User: The target is a DUF2185 domain-containing protein from Bacillota.

Target sequence: MNHTTVITTKNIVNGEKDILLVSHDEDDGMWEFLEGDVVKEEEAMIISLYEMVNIDPTVNQIADLPLGWIAYRDSKLDAWTKRKNE

Starting nanobody binder, numbered sequentially: EVQLQESGGGLVQAGGSLRLSCAASGRTKRDYTMGWFRQAPGKEREFVAEIQLVFGKTYYADSVKGRFTISRDNAKNTVYLQMNSLKPEDTAVYYCAAIKPLRPDSNYWGQGTQVTVSS

Predicted complex (target, then binder):
């Protein structure tokens, strides 16, 4: 069984912040789910993709985000904007 | 790979102003933050200011709030630090950084520029 892991923050996992910026890294295919604020390394959490979807099912809307692209939105209620990370 | 080059440092009297620039030789990807850190002799490097490149949100150390302003010119791939009301305590080497959140092995640092504020 595939146990895909992703990078996120303590504040997202705890429900204190919404996911507003997602990166699908070209170099190694890692996914980062971020608040869109400046974050510190000690705030990092590694969780399963399954757990991330349970926290916020709207991430399913960007499952097709290609390698080297980002998705962002102004709020959890807004549609994702997808663009090449350049 | 991205190389960062600071400029604009120098000697200035207390109460004066300086504007630091940080030019990137390659395109800094949008999921980075860019910012400034400083290190005075005998002290650890400390955070000064950062700007998130997607949303443009800015963050400042308490010691510089209201005096320093960080900004970015996307067309020039350049970040600026406007430093007003300078104090002798602001004397330090100022480093530009490009920080990939949660991926520290992807960070880039400049060589630093000296800022000296005379009383």
């Amino acid at each position: 069984m595939n146990h895909t892991t992703v990078i996120t923050t303590k504040n997202i996992v705890n429900g204190e912040k919404d996911i507003l910026l997602v990166s699908h890294d070209e170099d190694d295919g890692m996914w980062e789910f971020l608040e869109g604020d400046v974050v510190k390394e000690e705030e990092a959490m590694i969780i399963s993709l399954y757990e991330m979807v349970n926290i916020d099912p709207t991430v399913n809307q960007i499952a097709d985000l290609p390698l080297g692209w980002i998705a962002y939105r102004d709020s959890k209620l807004d549609a994702w904007t997808k663009r090449k990370n350049e | 790979e991205v190389q960062l080059q600071e400029s604009g440092g120098g000697l200035v009297q207390a109460g004066g102003s300086l504007r630091l620039s940080c030019a990137a030789s390659g395109r800094t990807k949008r999921d980075y933050t860019m910012g400034w850190f400083r290190q005075a002799p005998g002290k650890e490097r400390e955070f000064v200011a950062e700007i998130q490149l997607v949303f443009g949100k800015t963050y400042y150390a308490d010691s510089v709030k209201g005096r320093f302003t960080i900004s970015r010119d996307n067309a020039k791939n350049t970040v600026y630090l406007q430093m007003n009301s300078l104090k002798p305590e602001d004397t330090a080497v100022y480093y530009c950084a490009a920080i990939k959140p949660l991926r520290p092995d992807s960070n880039y640092w400049g060589q630093g520029t000296q800022v000296t504020v005379s009383s």

Advisor: All structures and binding effects described here come from prediction, not measurement.

User: The first trial edits the binder's Phe55 to Gly and Leu102 to Phe. On the target, Phe55 in CDR2 rests against Leu20, Gly36 and Tyr72, and Leu102 in CDR3 against Ile7, Thr8, Leu34, Val39 and Ala44. What happens?

Advisor: Predicted affinity is lower, so the starting design remains the current lead. Phe102 fills much the same hydrophobic patch, while Gly55 only grazes the target's Tyr72. Losing the ring at 55 may be the cost, though the edits are not separated.

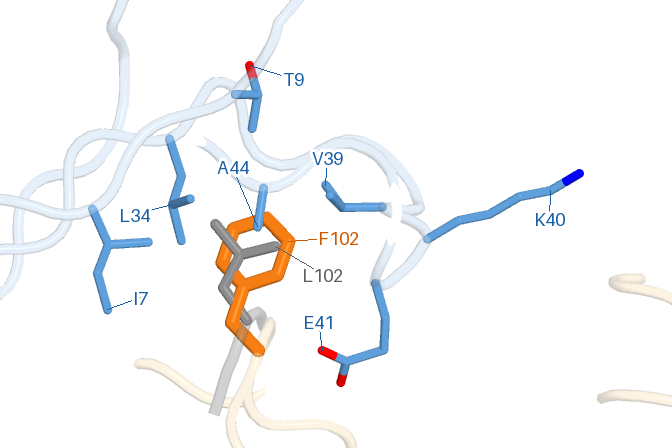
Leu102 to Phe near the target's Ile7, Leu34 and Val39, with the old side chain gray, the new one orange and target residues blue. In every panel, a dashed line is a polar contact in that particular model; a bond that most other predictions lack is treated as absent in the text.

User: What about Leu102 to Tyr, in that same patch, with Pro104 to Tyr? Pro104 touches the target's Glu41.

Advisor: Predicted affinity is about the same, and neither edit is kept. Tyr102 covers the patch and hydrogen bonds to the backbone of the target's Lys40, while Tyr104 still meets Glu41. There seems to be room for rings here, without a clear reward.

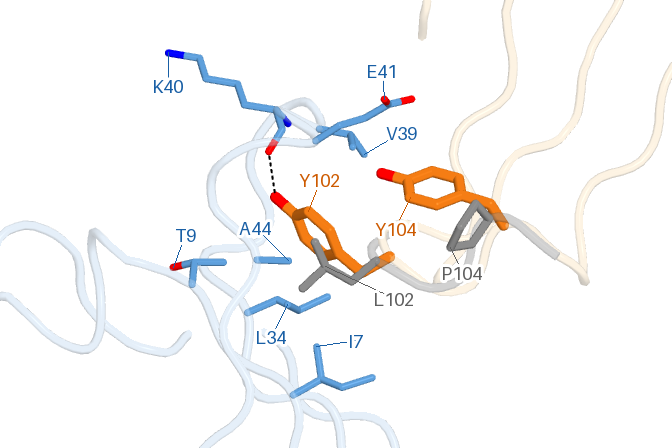
Leu102 to Tyr and Pro104 to Tyr beside the target's Val39, Lys40 and Glu41.

User: Next come Tyr59 to His and Pro101 to Thr. Tyr59 hydrogen bonds to the target's Asp37 and contacts Val38; Pro101 lies against its Leu34.

Advisor: The current lead stays, with predicted affinity essentially unchanged. His59 preserves the hydrogen bond. Thr101 leaves the target's Leu34 and bonds to the Val39 backbone, so gains and losses may cancel.

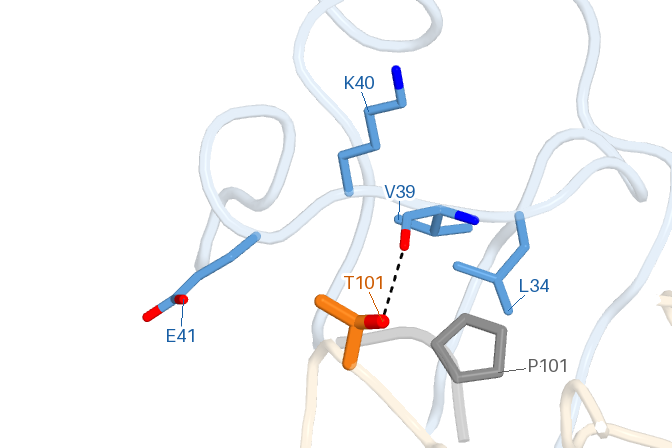
Pro101 to Thr with the target's Leu34, Val39, Lys40 and Glu41.

User: In CDR1, how do Arg30 to Asp and Asp31 to Asn fare? Arg30 lies against the target's Ile70 and like-charged Arg83, and bonds to Asn85 and Glu86. Asp31 hydrogen bonds to its Ser23 and Asn85, touches Ile70 and sits near acidic Asp25 and Glu32.

Advisor: They lower predicted affinity and are dropped. Asp30 forms a salt bridge with the target's Arg83, and Asn31 keeps both hydrogen bonds. However, contacts with its Ile70 and Glu86 disappear, as does the bridge from the binder's Lys100 to the target's Glu32. Those losses may outweigh the better charge match.

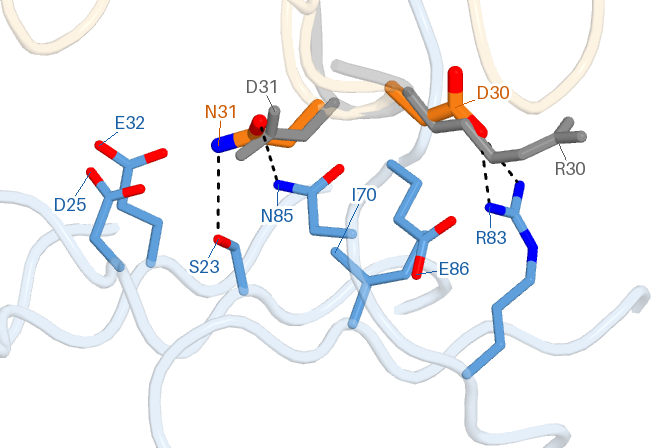
Arg30 to Asp and Asp31 to Asn near the target's Ser23, Ile70, Arg83 and Asn85.

User: And Thr33 to Pro with Lys100 to Arg? Thr33 only brushes the target's Val38, while Lys100 forms salt bridges with its Asp25 and Glu32.

Advisor: Predicted affinity is far lower, and the pair is discarded. No reliable bound arrangement emerges, so contacts cannot explain it. Proline might distort the binder's backbone, or the bulkier arginine might fit poorly.

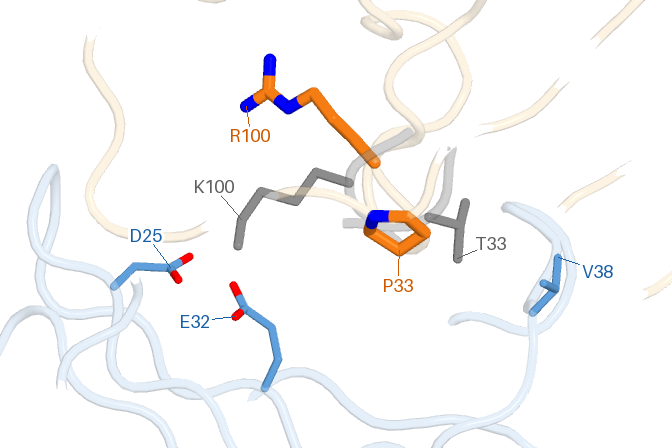
Thr33 to Pro and Lys100 to Arg, laid onto the earlier design's pose, near the target's Asp25, Glu32 and Val38.

User: Suppose the edits are Arg30 to Tyr, beside the target's Ile70 and Arg83, and Glu50 to Phe, where Glu50 touches its Val38.

Advisor: This pair comes out lower in predicted affinity and is left behind. Tyr30 retains the packing and hydrogen bonds to the target's Arg83, and Phe50 still meets Val38. The binder's Pro101 loses the target's Leu34, but the contacts offer no clear explanation.

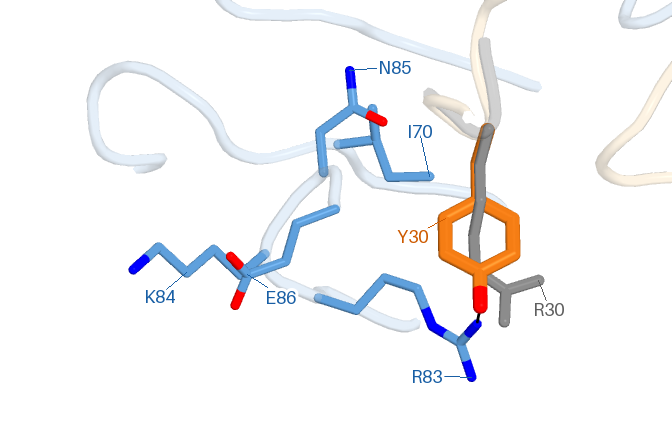
Arg30 to Tyr among the target's Ile70, Arg83, Asn85 and Glu86.

User: What of Asp31 to Gly and Phe55 to Arg? Asp31 bonds to the target's Ser23 and Asn85, and Phe55 leans on its Leu20, Gly36 and Tyr72.

Advisor: Predicted affinity falls, so the current lead holds. Arg55 keeps the target's Tyr72, bonds to the Arg73 backbone and forms a salt bridge with Asp74. Gly31 manages only a backbone bond to the target's Asn85, and losing the aspartate's side-chain bonds plausibly costs more than arginine adds.

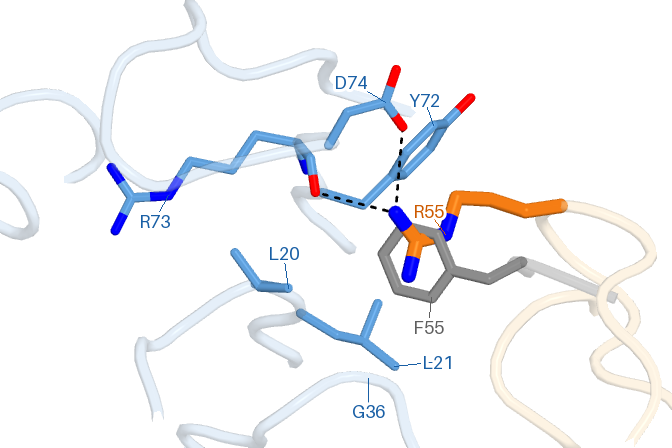
Phe55 to Arg beside the target's Tyr72, Arg73 and Asp74.

User: Now take Arg30 to Tyr, again by the target's Ile70 and Arg83, with Leu102 to His in the patch around its Ile7, Leu34 and Val39.

Advisor: The result is lower predicted affinity, and neither carries forward. Tyr30 makes the same contacts as before. His102 hydrogen bonds to the target's Glu32 but keeps only Ile7 from the patch. A polar ring probably suits that surface poorly, although Tyr30 may share the blame.

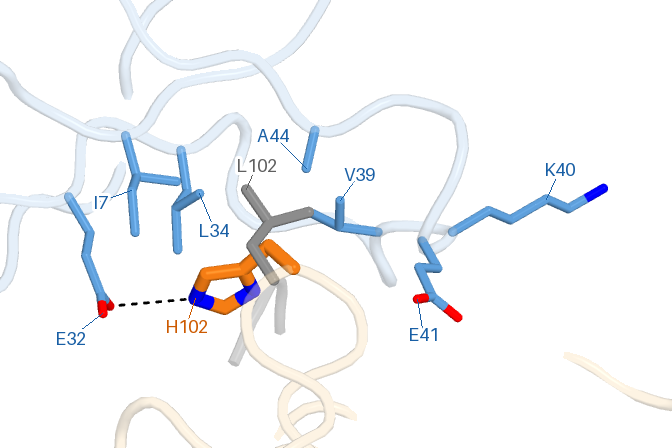
Leu102 to His with the target's Ile7, Glu32, Leu34 and Val39.

User: How about Asp31 to Gly with Thr33 to Asp? The first bonds to the target's Ser23 and Asn85, and the second grazes its Val38.

Advisor: Predicted affinity is lower, and both are set aside. Neither new residue makes much contact, and the binder's Lys100 loses its bridge to the target's Glu32. Both Gly31 variants fare worse, suggesting that the aspartate is useful despite its acidic neighbors.

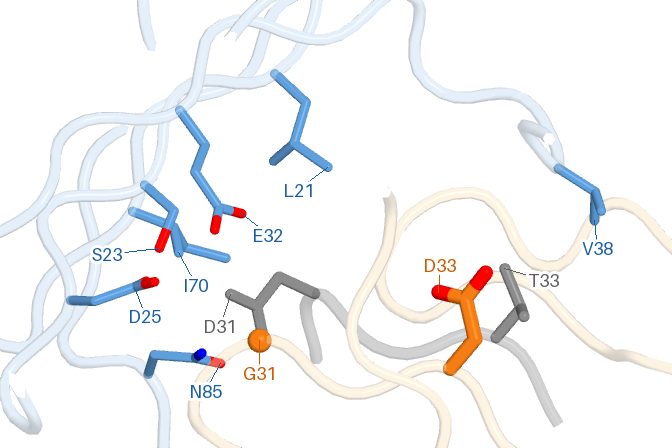
Asp31 to Gly and Thr33 to Asp near the target's Ser23, Val38 and Asn85.

User: Next are Pro101 to Ser and Arg103 to Lys. Pro101 touches the target's Leu34; Arg103 forms salt bridges with its Asp25, Asp28 and Glu32 and lies against Met30.

Advisor: Predicted affinity drops, leaving the current lead in place. Ser101 bonds to the target's Val39 backbone, as threonine does. Lys103 bridges to the target's Asp25, Asp27 and Asp28 but loses Glu32 and Met30. Arginine's broad, flat tip probably serves this site better than charge alone.

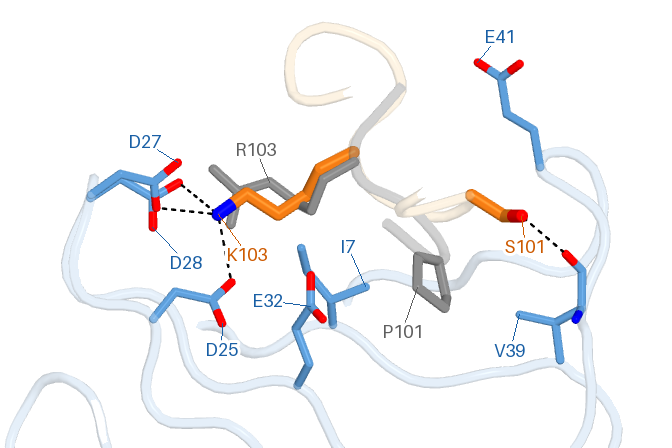
Pro101 to Ser and Arg103 to Lys near the target's Asp25, Asp28, Glu32 and Val39.

User: What follows from Asp31 to Glu, at the bonds to the target's Ser23 and Asn85, and Arg103 to Ile, at the bridges to its Asp25, Asp28 and Glu32?

Advisor: Far lower predicted affinity rules the pair out, and no dependable complex is modelled. Isoleucine cannot form salt bridges, which is a likely cause, though the longer Glu31 might also crowd the target's acids.

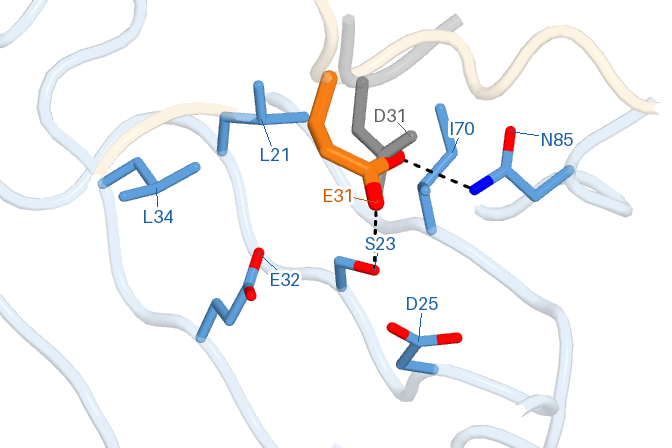
Asp31 to Glu near the target's Ser23, Asp25, Glu32 and Asn85.

User: And Leu102 to Arg with Arg103 to Lys? These occupy the target's hydrophobic patch and its acidic cluster, respectively.

Advisor: Predicted affinity is much lower, so neither is retained. Arg102 pairs with the target's Glu32 and abandons Leu34, Val39 and Ala44, while Lys103 bridges only to Asp25 and Asp28. Two neighboring anchors appear to be compromised at once.

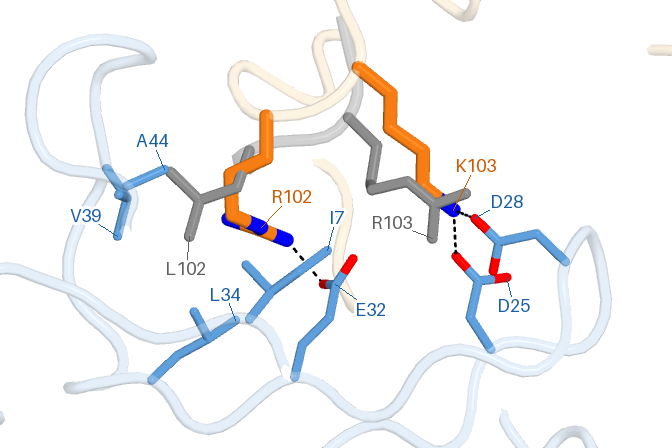
Leu102 to Arg and Arg103 to Lys with the target's Ile7, Asp25, Asp28 and Glu32.

User: What about Phe55 to His and Ser106 to Arg? Phe55 contacts the target's Leu20, Gly36 and Tyr72, while Ser106 in CDR3 has no lasting contact.

Advisor: Predicted affinity is far higher, and this becomes the current lead. Arg106 forms salt bridges with the target's Asp27 and Asp28, and the binder's Gln52 gains a bond to the target's Gly36 backbone. His55 makes only glancing contacts. The added bridges are the likelier cause, since they extend charge pairing without displacing an anchor, but neither edit is tested alone.

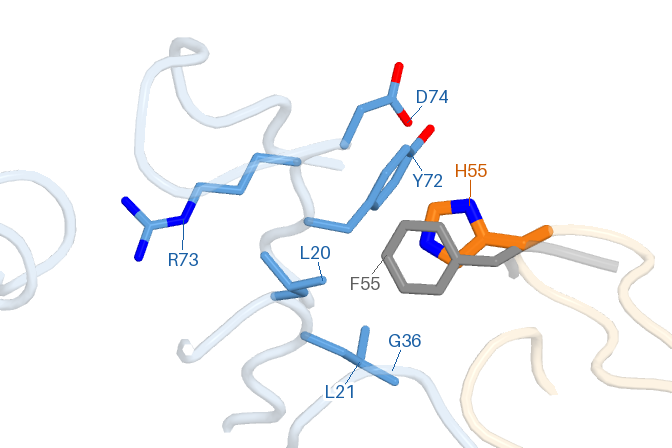
Phe55 to His near the target's Tyr72, Arg73 and Asp74.

User: On that design, what do Glu50 to Phe and Val54 to Glu do? Glu50 touches the target's Val38, and Val54 its Leu21 and Tyr72.

Advisor: Predicted affinity is lower than the current lead's, so both are dropped. Glu54 bridges to the target's Arg83 but leaves Leu21, Phe50 has no stable contact, and the binder's Gln52 loses its new bond. The salt bridge apparently fails to repay these losses.

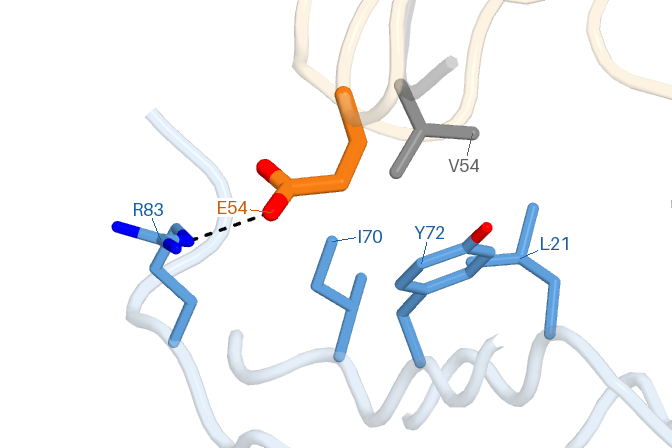
Val54 to Glu among the target's Leu21, Ile70, Tyr72 and Arg83.

User: How do Tyr59 to Phe and Leu102 to Phe compare? In the current lead, Tyr59 touches the target's Val38, and Leu102 its Ile7, Leu34, Val39 and Ala44.

Advisor: Predicted affinity hardly moves, and the current lead stands. Phe59 adds the target's Lys40, while Phe102 keeps the patch and adds Thr9 and Glu41. The hydroxyl at 59 seems dispensable, and extra bulk at 102 again looks merely tolerated.

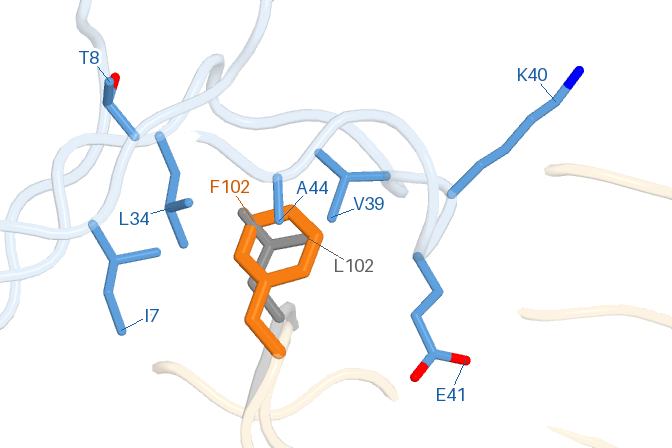
Leu102 to Phe against the target's Ile7, Leu34, Val39 and Ala44.

User: And Thr28 to Ile with Arg30 to Ser? Thr28 skims the target's Glu86; Arg30 rests on its Ile70 and makes backbone bonds to Asn85 and Glu86.

Advisor: Predicted affinity is higher, making this the current lead. Ser30 keeps the backbone bonds and adds hydrogen bonds to the target's Arg83 and the Glu86 backbone. Ile28 has no persistent contact. Serine's small hydroxyl may fit here in a way that aspartate and tyrosine do not, although every edit at 30 comes with a partner.

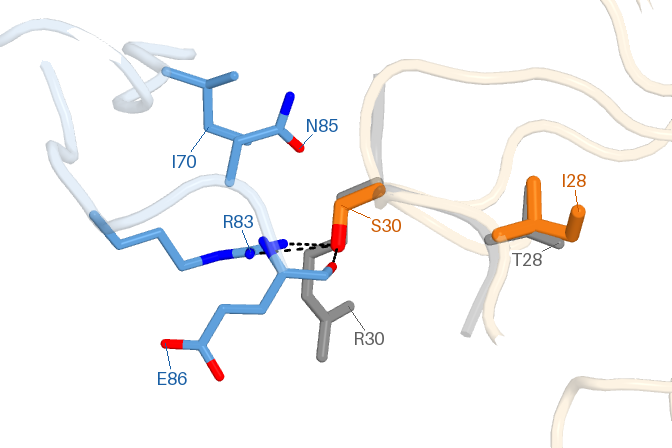
Thr28 to Ile and Arg30 to Ser near the target's Arg83, Asn85 and Glu86.

User: Which design is best overall, and what does this target want?

Advisor: The best carries Thr28 to Ile, Arg30 to Ser, Phe55 to His and Ser106 to Arg, with predicted affinity far higher than at the start.

Final sequence: EVQLQESGGGLVQAGGSLRLSCAASGRIKSDYTMGWFRQAPGKEREFVAEIQLVHGKTYYADSVKGRFTISRDNAKNTVYLQMNSLKPEDTAVYYCAAIKPLRPDRNYWGQGTQVTVSS

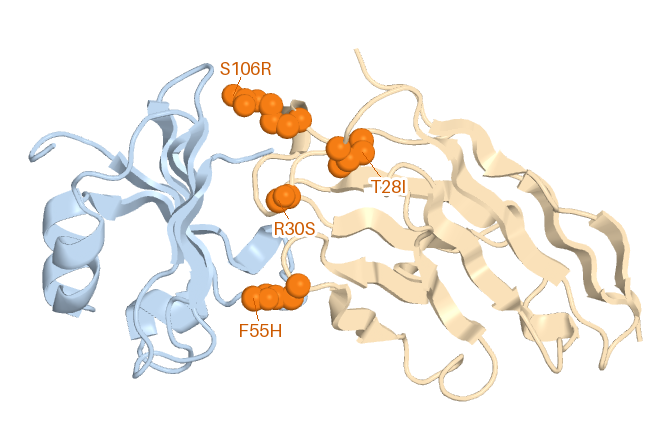
The whole final complex, with the target pale blue, the binder pale orange and side chains that differ from the start as orange spheres.

The predictions favor a positively charged CDR3, with Lys100, Arg103 and Arg106 facing the target's Asp25, Asp27, Asp28 and Glu32. Binder position 102 needs a largely hydrophobic side chain for the target's Ile7, Leu34, Val39 and Ala44; leucine suffices, and phenylalanine or tyrosine appears tolerated. In CDR1, short hydrogen-bonding residues, Ser30 and Asp31, suit the target's Ser23, Arg83, Asn85 and Glu86. CDR2 adds lighter support, with Val54 and His55 on the target's Tyr72 and Tyr59 on its Val38.

Bearing in mind that all edits come in pairs, the predictions argue against histidine or arginine at binder position 102, replacing Arg103, glycine at 31, phenylalanine at 50, and combining Pro33 with Arg100. They favor adding salt bridges where no existing packing has to be given up.